The starting design was a 91-residue minibinder that laid its second and third helices across strands of the target, bacterial 2-C-methyl-D-erythritol 2,4-cyclodiphosphate synthase.

Target sequence: MRTGLGYDLHRLVRGKKLMMGGVHIPFKKGEKAHSDGDVLLHAITDALLGACGMGDIGEFFPPSDKKWKDANSSELLSTVWERISEAGWKIQNIDCVIIIEEPKILPFREEIRKSIAGILKIEKEQIFIKAKTGEGIGIIGRGKAVAALASCLIFCRHTQE

Starting binder sequence: GGEDEASDAELEAMKKEVRALLKEIKRLAKKYKGQPVVDNADRQAKKVQKDFDEDEADEPELSKAEAGWLLKAFIIVLQKMLNVIEAALNQ

A model of the two together, with the target as the first chain:
Amino acid sequence: MRTGLGYDLHRLVRGKKLMMGGVHIPFKKGEKAHSDGDVLLHAITDALLGACGMGDIGEFFPPSDKKWKDANSSELLSTVWERISEAGWKIQNIDCVIIIEEPKILPFREEIRKSIAGILKIEKEQIFIKAKTGEGIGIIGRGKAVAALASCLIFCRHTQE
Amino acid sequence: GGEDEASDAELEAMKKEVRALLKEIKRLAKKYKGQPVVDNADRQAKKVQKDFDEDEADEPELSKAEAGWLLKAFIIVLQKMLNVIEAALNQ
């Protein structure tokens, strides 16, 4: 059994699509990034790499490597997971926290779970998503950034645990 | 300020909290160096440190509301990282 952690943050700007877990969420702003800016998929990717001792997304997909220049976040995650699965690892669960002021994520939670499950070829019941907003604090600073934290628990199918 | 803006004192308190949480994660990473969960957390905390440092740099003037929201996001992330690390080390 191994635990991994992943974090990502992007500023939100007008004129970009808001991508969350491979799902396009309708909103006036989206992630400011060279990629599709999907903070949740990036956090999950880093969590899986971290659990396996394989570094992080930047080490696995160096900017200098042209083969990944135009890959979207779903393709990056699928590539990482194929490599980890070939080494014999399986996912027990993935626990996610999305930190966003607007829009509300709860209406899209099931669609996001299905999307991540499809990418990883696991059951959506293995994926847990919690959204946090400015609880206890007014609505100040809304819409300026989005962050995600993912943790995973993985196990080896034929391991000497 | 009012309910829609953090005061200068509140912003400074949140910055101190971010720094304290980063320091605690670094402490655990040093103490338990070689354990995968702390090595992983150290890498992720460095990403948070970089984002925090960029927000403190010569950015165009952020409103106090924008600065407050970003600092709360960092605190949430770092506190959860610390909780996951501590749970994993106790197993």
């Amino acid at each position: 059994m191994r635990t991994g952690l992943g974090y990502d943050l992007h500023r939100l700007v007008r004129g970009k699509k808001l991508m969350m877990g491979g799902v396009h969420i309708p909103f006036k702003k989206g992630e400011k990034a060279h990629s599709d800016g999907d903070v949740l998929l990036h956090a999950i990717t880093d969590a899986l790499l971290g659990a396996c001792g394989m570094g992080d997304i930047g080490e696995f997909f160096p900017p200098s490597d042209k083969k990944w220049k135009d890959a979207n976040s779903s393709e990056l995650l699928s590539t990482v997971w194929e490599r980890i699965s070939e080494a014999g690892w399986k996912i027990q669960n993935i626990d996610c926290v999305i930190i966003i002021e607007e829009p509300k994520i709860l209406p899209f939670r099931e669609e996001i779970r299905k999307s991540i499950a499809g990418i990883l070829k696991i059951e959506k019941e293995q994926i847990f998503i919690k959204a946090k907003t400015g609880e206890g604090i007014g609505i100040i600073g809304r819409g300026k950034a989005v962050a995600a934290l993912a943790s995973c628990l993985i196990f080896c199918r034929h391991t000497q645990e | 300020g009012g309910e829609d803006e953090a005061s200068d004192a509140e912003l400074e308190a949140m910055k101190k909290e971010v720094r304290a949480l980063l320091k605690e994660i670094k402490r655990l990473a040093k103490k338990y160096k070689g354990q995968p969960v702390v090595d992983n957390a150290d890498r992720q905390a460095k990403k948070v440190q970089k984002d925090f440092d960029e927000d403190e740099a010569d950015e165009p003037e952020l409103s106090k509301a924008e600065a407050g929201w970003l600092l709360k996001a960092f605190i949430i992330v770092l506190q959860k990282m610390l909780n996951v690390i501590e749970a994993a080390l106790n197993q």

On binder helix 2, N40, Q44 and K47 hydrogen-bonded to the target's backbone at L5 and Y7. On helix 3, V77, M81 and V84 covered the target's L5, Y7 and L149, while W69 lay against target I99 and E66 paired with target K144. All structures and outcomes here were computed, and none was tested by experiment.

In this binder, E3W with V77F sharply reduced predicted binding. Position 3 had no steady contact either way. V77 had rested on target Y7, whereas phenylalanine also reached L5, G6 and L149. The pose shifted, and binder D55 lost its salt bridge to target R11, suggesting that the ring was too bulky.

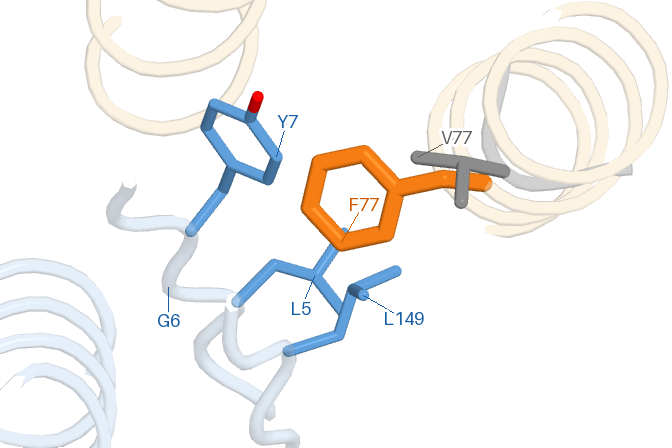
V77F beside target L5, G6, Y7 and L149, with the old binder laid onto the new pose (old side chain gray, new orange, target blue). Each close-up shows one of several predicted models, with close polar atoms joined by dashes; some don't hold up in repeat predictions, and the text doesn't count them.

The mutant V48W, D51V, V84M was computed against the best design so far, and the outcome was strongly negative for binding. Binder V48 and D51 had both engaged target Y7, and V84 had touched target L5. No reliable pose emerged, so crowding Y7 and losing its hydrogen bond were only possible causes.

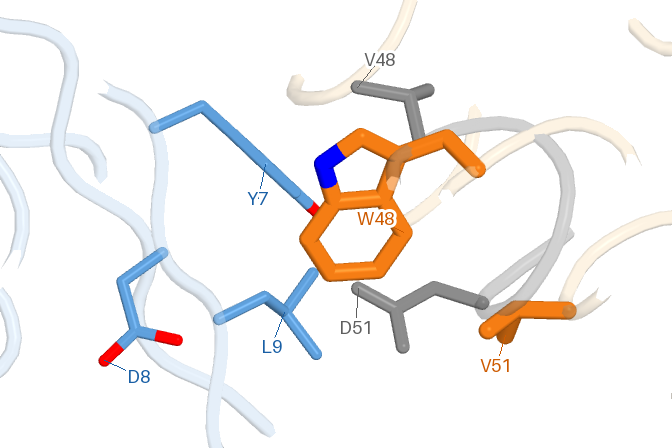
V48W and D51V, laid onto the earlier pose, near target Y7, D8 and L9.

The Q44R and V48F changes badly hurt predicted binding. Q44 had hydrogen-bonded to the target's D46 and Y7 backbone, with V48 also against Y7. Two larger side chains may not have fitted there, though the mutant could not be placed with confidence.

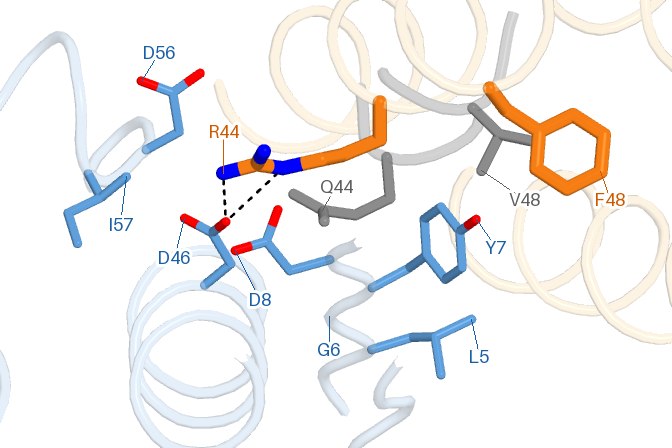
Q44R and V48F among target L5, G6, Y7 and D46.

When D4I and V84T were introduced, the predicted verdict for binding was essentially no change, and neither was kept. Binder I4 gained a backbone hydrogen bond with target G138. T84 touched target L5 as valine had, consistent with their similar branched shapes.

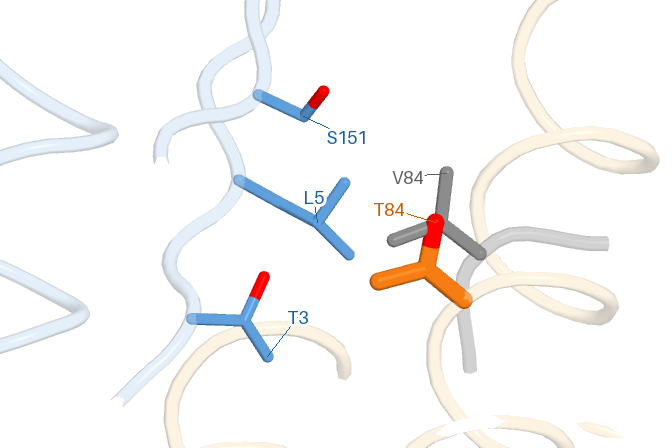
V84T beside target T3, L5 and S151.

In this binder, A65L, E66D and K80L greatly reduced modelled binding and left the pose uncertain. A65 had made no steady contact, while K80 had touched target L149. Aspartate kept the charge of E66 but may have been too short to reach target K144.

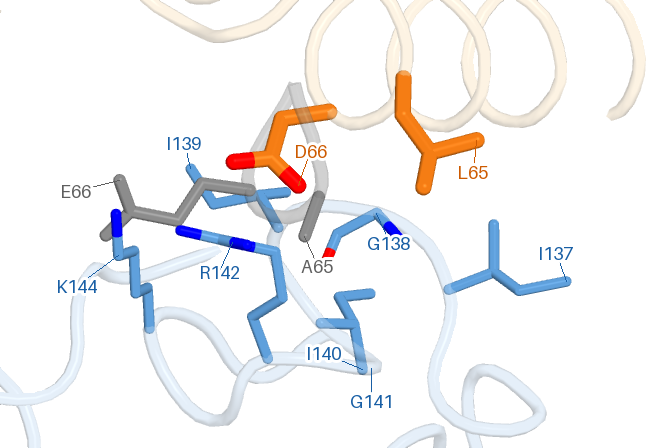
E66D and A65L by target residues I137 to R142 and K144.

Computed against the best design so far, F74W with V77T was strongly negative for binding. F74 had rested on target L9, and V77 on target Y7. The mutant had no dependable pose; a larger ring and a polar hydroxyl may have suited this hydrophobic patch poorly.

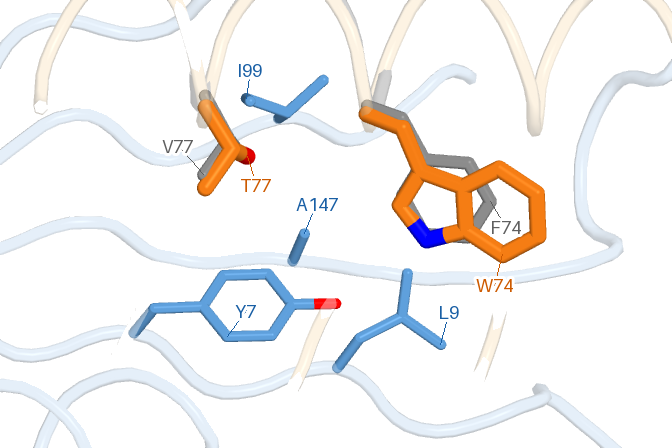
V77T and F74W, laid onto the earlier pose, near target Y7, L9 and I99.

The A6L, D58E and K72Q changes greatly helped predicted binding, and all were carried forward. Positions 6 and 58 had lacked steady contacts. Now L6 met target I137, and E58, one carbon longer than aspartate, formed a salt bridge with target R11. Q72 kept lysine's contact with I137 and added target G134, while binder M14 also settled against I137. Covering that hydrophobic side chain and adding a charge pair plausibly both contributed, but no change was tested alone.

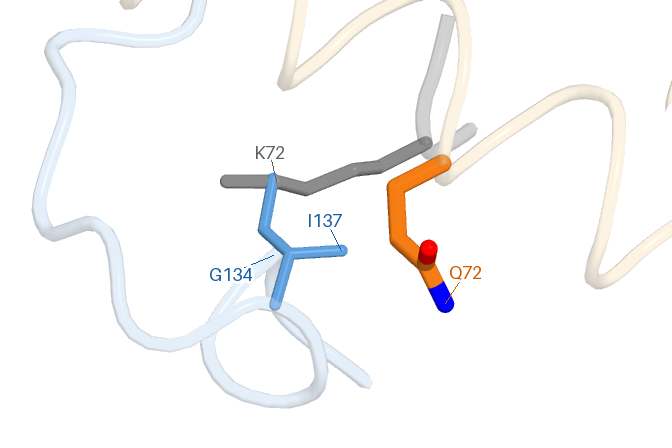
K72Q beside target G134 and I137.

When E66N and K80R were introduced into this new best design, the predicted verdict was severe impairment, with no trustworthy pose. Asparagine removed the charge that had paired with target K144. Arginine kept a positive charge, on a larger group, where K80 had already sat near the target's positive K130 and K132.

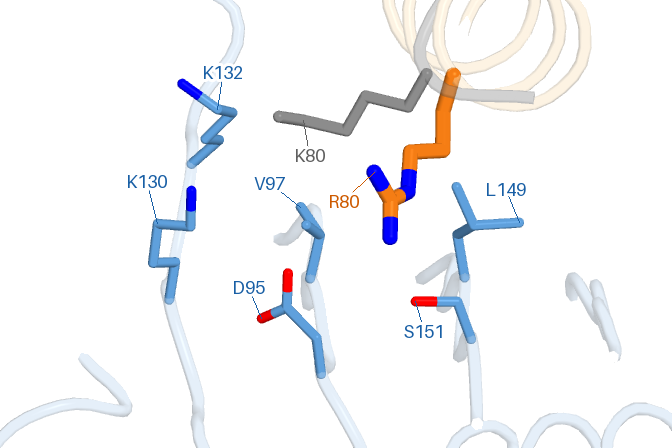
K80R, laid onto the earlier pose, near target D95, K130, K132 and L149.

In this binder, N40Y, W69K and Q72W sharply reduced predicted binding. N40 had bonded to the target's L5 backbone, W69 had covered target I99 to E101, and Q72 had touched target G134 and I137. With three sites disturbed and the pose unresolved, the loss could not be assigned to any one.

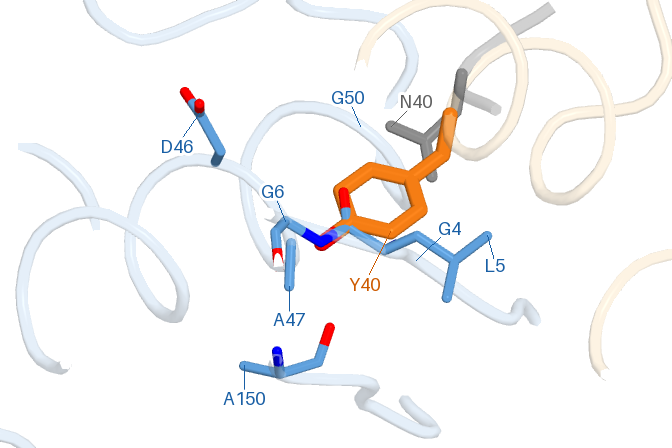
N40Y, laid onto the earlier pose, near target G4, L5, D46 and G50.

The mutant R43K, D55M was computed against the best design so far; the outcome was positive for binding, and both changes were kept. K43 retained the salt bridge to target E59 but gave up arginine's contact with target G55. M55 only grazed target R11, which D55 had paired with. Elsewhere, binder V77 gained target L149, while M14, W69 and F74 lost some packing. These contacts did not clearly explain the gain, though binder E58, already paired with R11, may have made D55 dispensable.

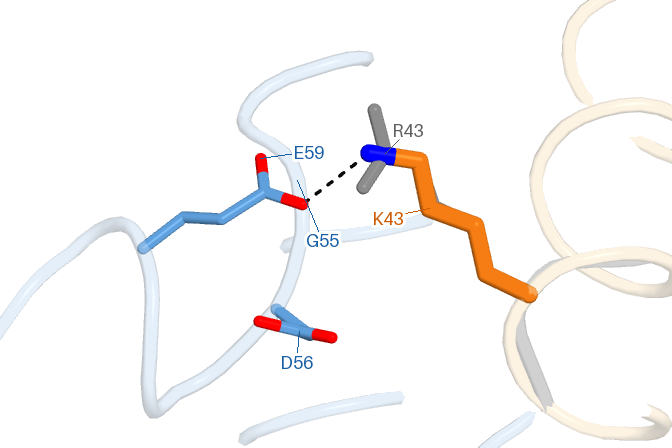
R43K beside target G55, D56 and E59.

The E24I and W69A changes hurt predicted binding. Position 24 had no steady contact before or after, which pointed toward W69A. Tryptophan had covered target I99, I100, I137 and A145 and hydrogen-bonded to E101, whereas alanine merely brushed G141. New contacts from binder L70 and F74 apparently did not compensate.

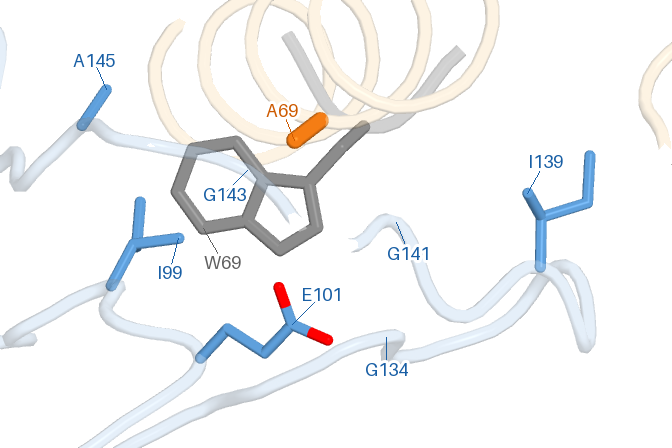
W69A among target I99, E101, G141 and A145.

When A41T and E66Q were introduced, the verdict was a large predicted impairment, and the pose was doubtful. A41 had only skimmed target L5. Glutamine preserved the length of E66 without its charge, so losing the salt bridge to target K144 was a likely cause, although crowding by threonine remained possible.

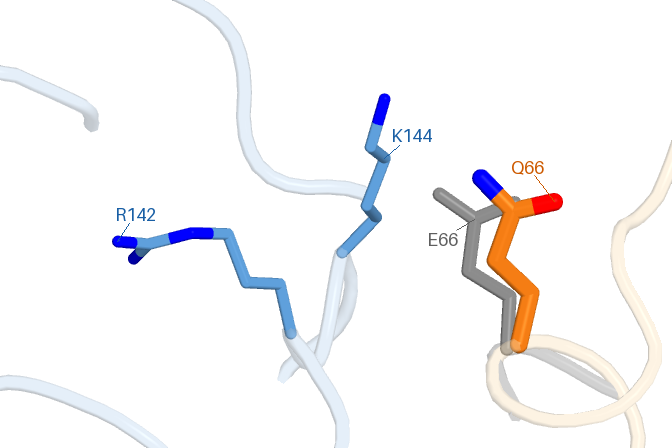
E66Q, laid onto the earlier pose, near target R142 and K144.

In this binder, E58L, F74A and V77A greatly reduced expected binding, leaving no convincing pose. Leucine could not replace the salt bridge from E58 to target R11. F74 had touched the target only lightly, but V77 had covered its Y7 and L149, and two alanines probably left a hollow.

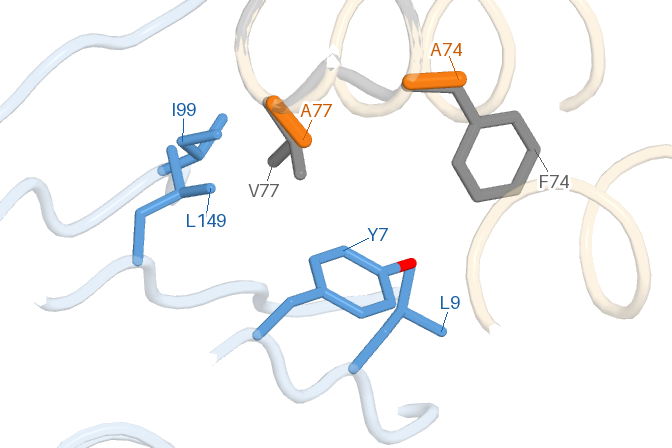
V77A and F74A beside target Y7, L9, I99 and L149.

Computed against the best design so far, Q44Y with Q72M was strongly negative for binding. Q44 had nestled against target L5, G6 and D46, and Q72 against target I137 and I139. The new pose was unreliable, but a rigid tyrosine seemed unlikely to reproduce the hydrogen bonds of Q44.

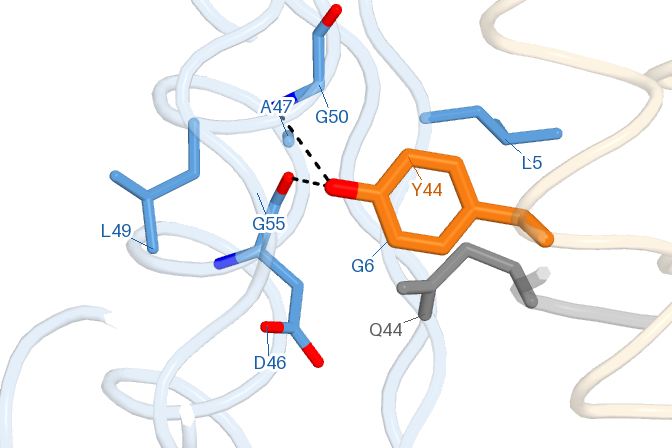
Q44Y among target L5, G6, D46 and G50.

The Q44H and V84I changes badly hurt predicted binding and left the placement uncertain. Histidine can form hydrogen bonds, but perhaps lacked glutamine's geometry for linking the target's D46 and Y7 backbone. Isoleucine also added bulk where V84 had met target L5 and S151.

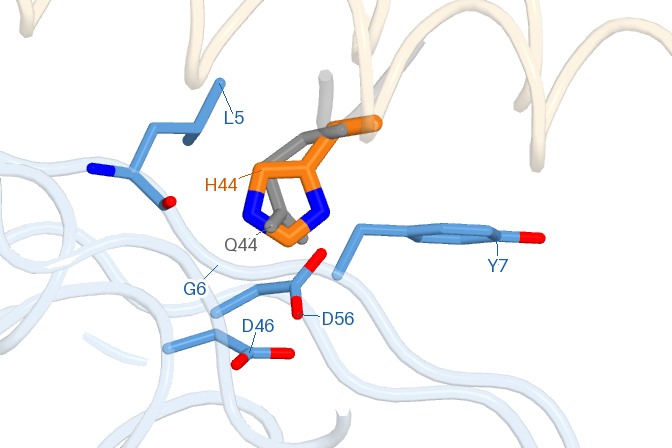
Q44H beside target L5, G6, Y7 and D46.

When E58D, E66L and K80A were introduced, the modelled verdict was severe impairment, without a credible pose. The original residues had formed salt bridges with target R11, K144 and D95, respectively. Shortening one and neutralizing the others probably loosened several anchors at once.

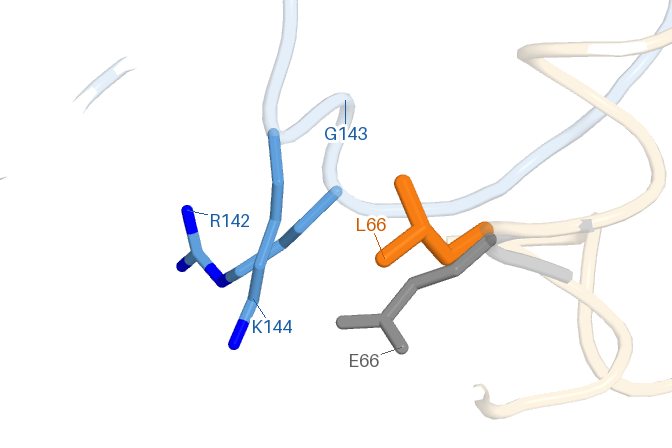
E66L, laid onto the earlier pose, near target R142, G143 and K144.

In this binder, M14R, N40T and D51L sharply reduced predicted binding. M14 had only brushed target I139, but N40 and D51 had hydrogen-bonded to the target's L5 backbone and Y7, respectively. Losing those bonds was a plausible cause, though no reliable pose was available to check.

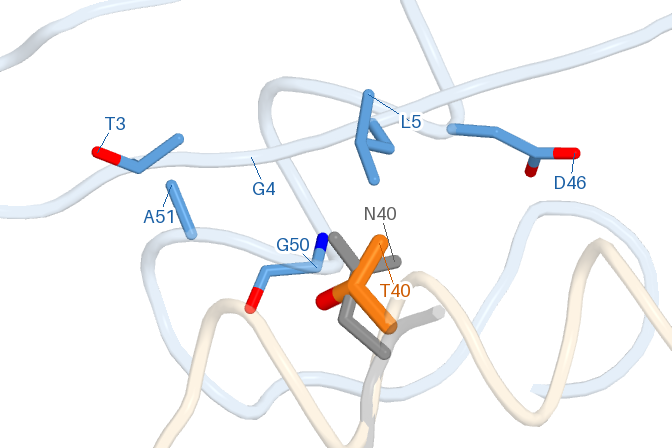
N40T, laid onto the earlier pose, near target G4, L5 and G50.

The best design overall carried A6L, R43K, D55M, D58E and K72Q. It had a confidently modelled interface and was predicted to bind far better than the start.

Final binder sequence: GGEDELSDAELEAMKKEVRALLKEIKRLAKKYKGQPVVDNADKQAKKVQKDFDEMEAEEPELSKAEAGWLLQAFIIVLQKMLNVIEAALNQ

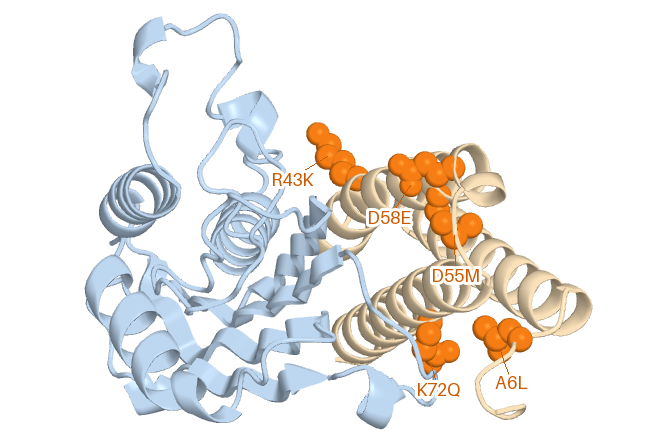
The whole final complex, with the target pale blue, the binder pale orange and side chains that differ from the start as orange spheres.

Taken together, the predictions favored a precisely fitted polar face on binder helix 2: N40 and Q44 for the target's backbone, K47 for its D46, D51 for its Y7, and a positive residue at 43 for its E59. On helix 3, they favored modest hydrophobic side chains at 77, 81 and 84 over target L5, Y7 and L149, with threonine tolerated at 84, and a broad tryptophan at 69. Around that core, they favored glutamates at 58 and 66 for target R11 and K144, K80 for target D95, and L6 and Q72 near target I137.

Because every mutant combined changes, these preferences remained inferences. The predictions argued against replacing N40, Q44, E66 or W69, putting aromatic bulk at 48, or making V77 larger, smaller or polar.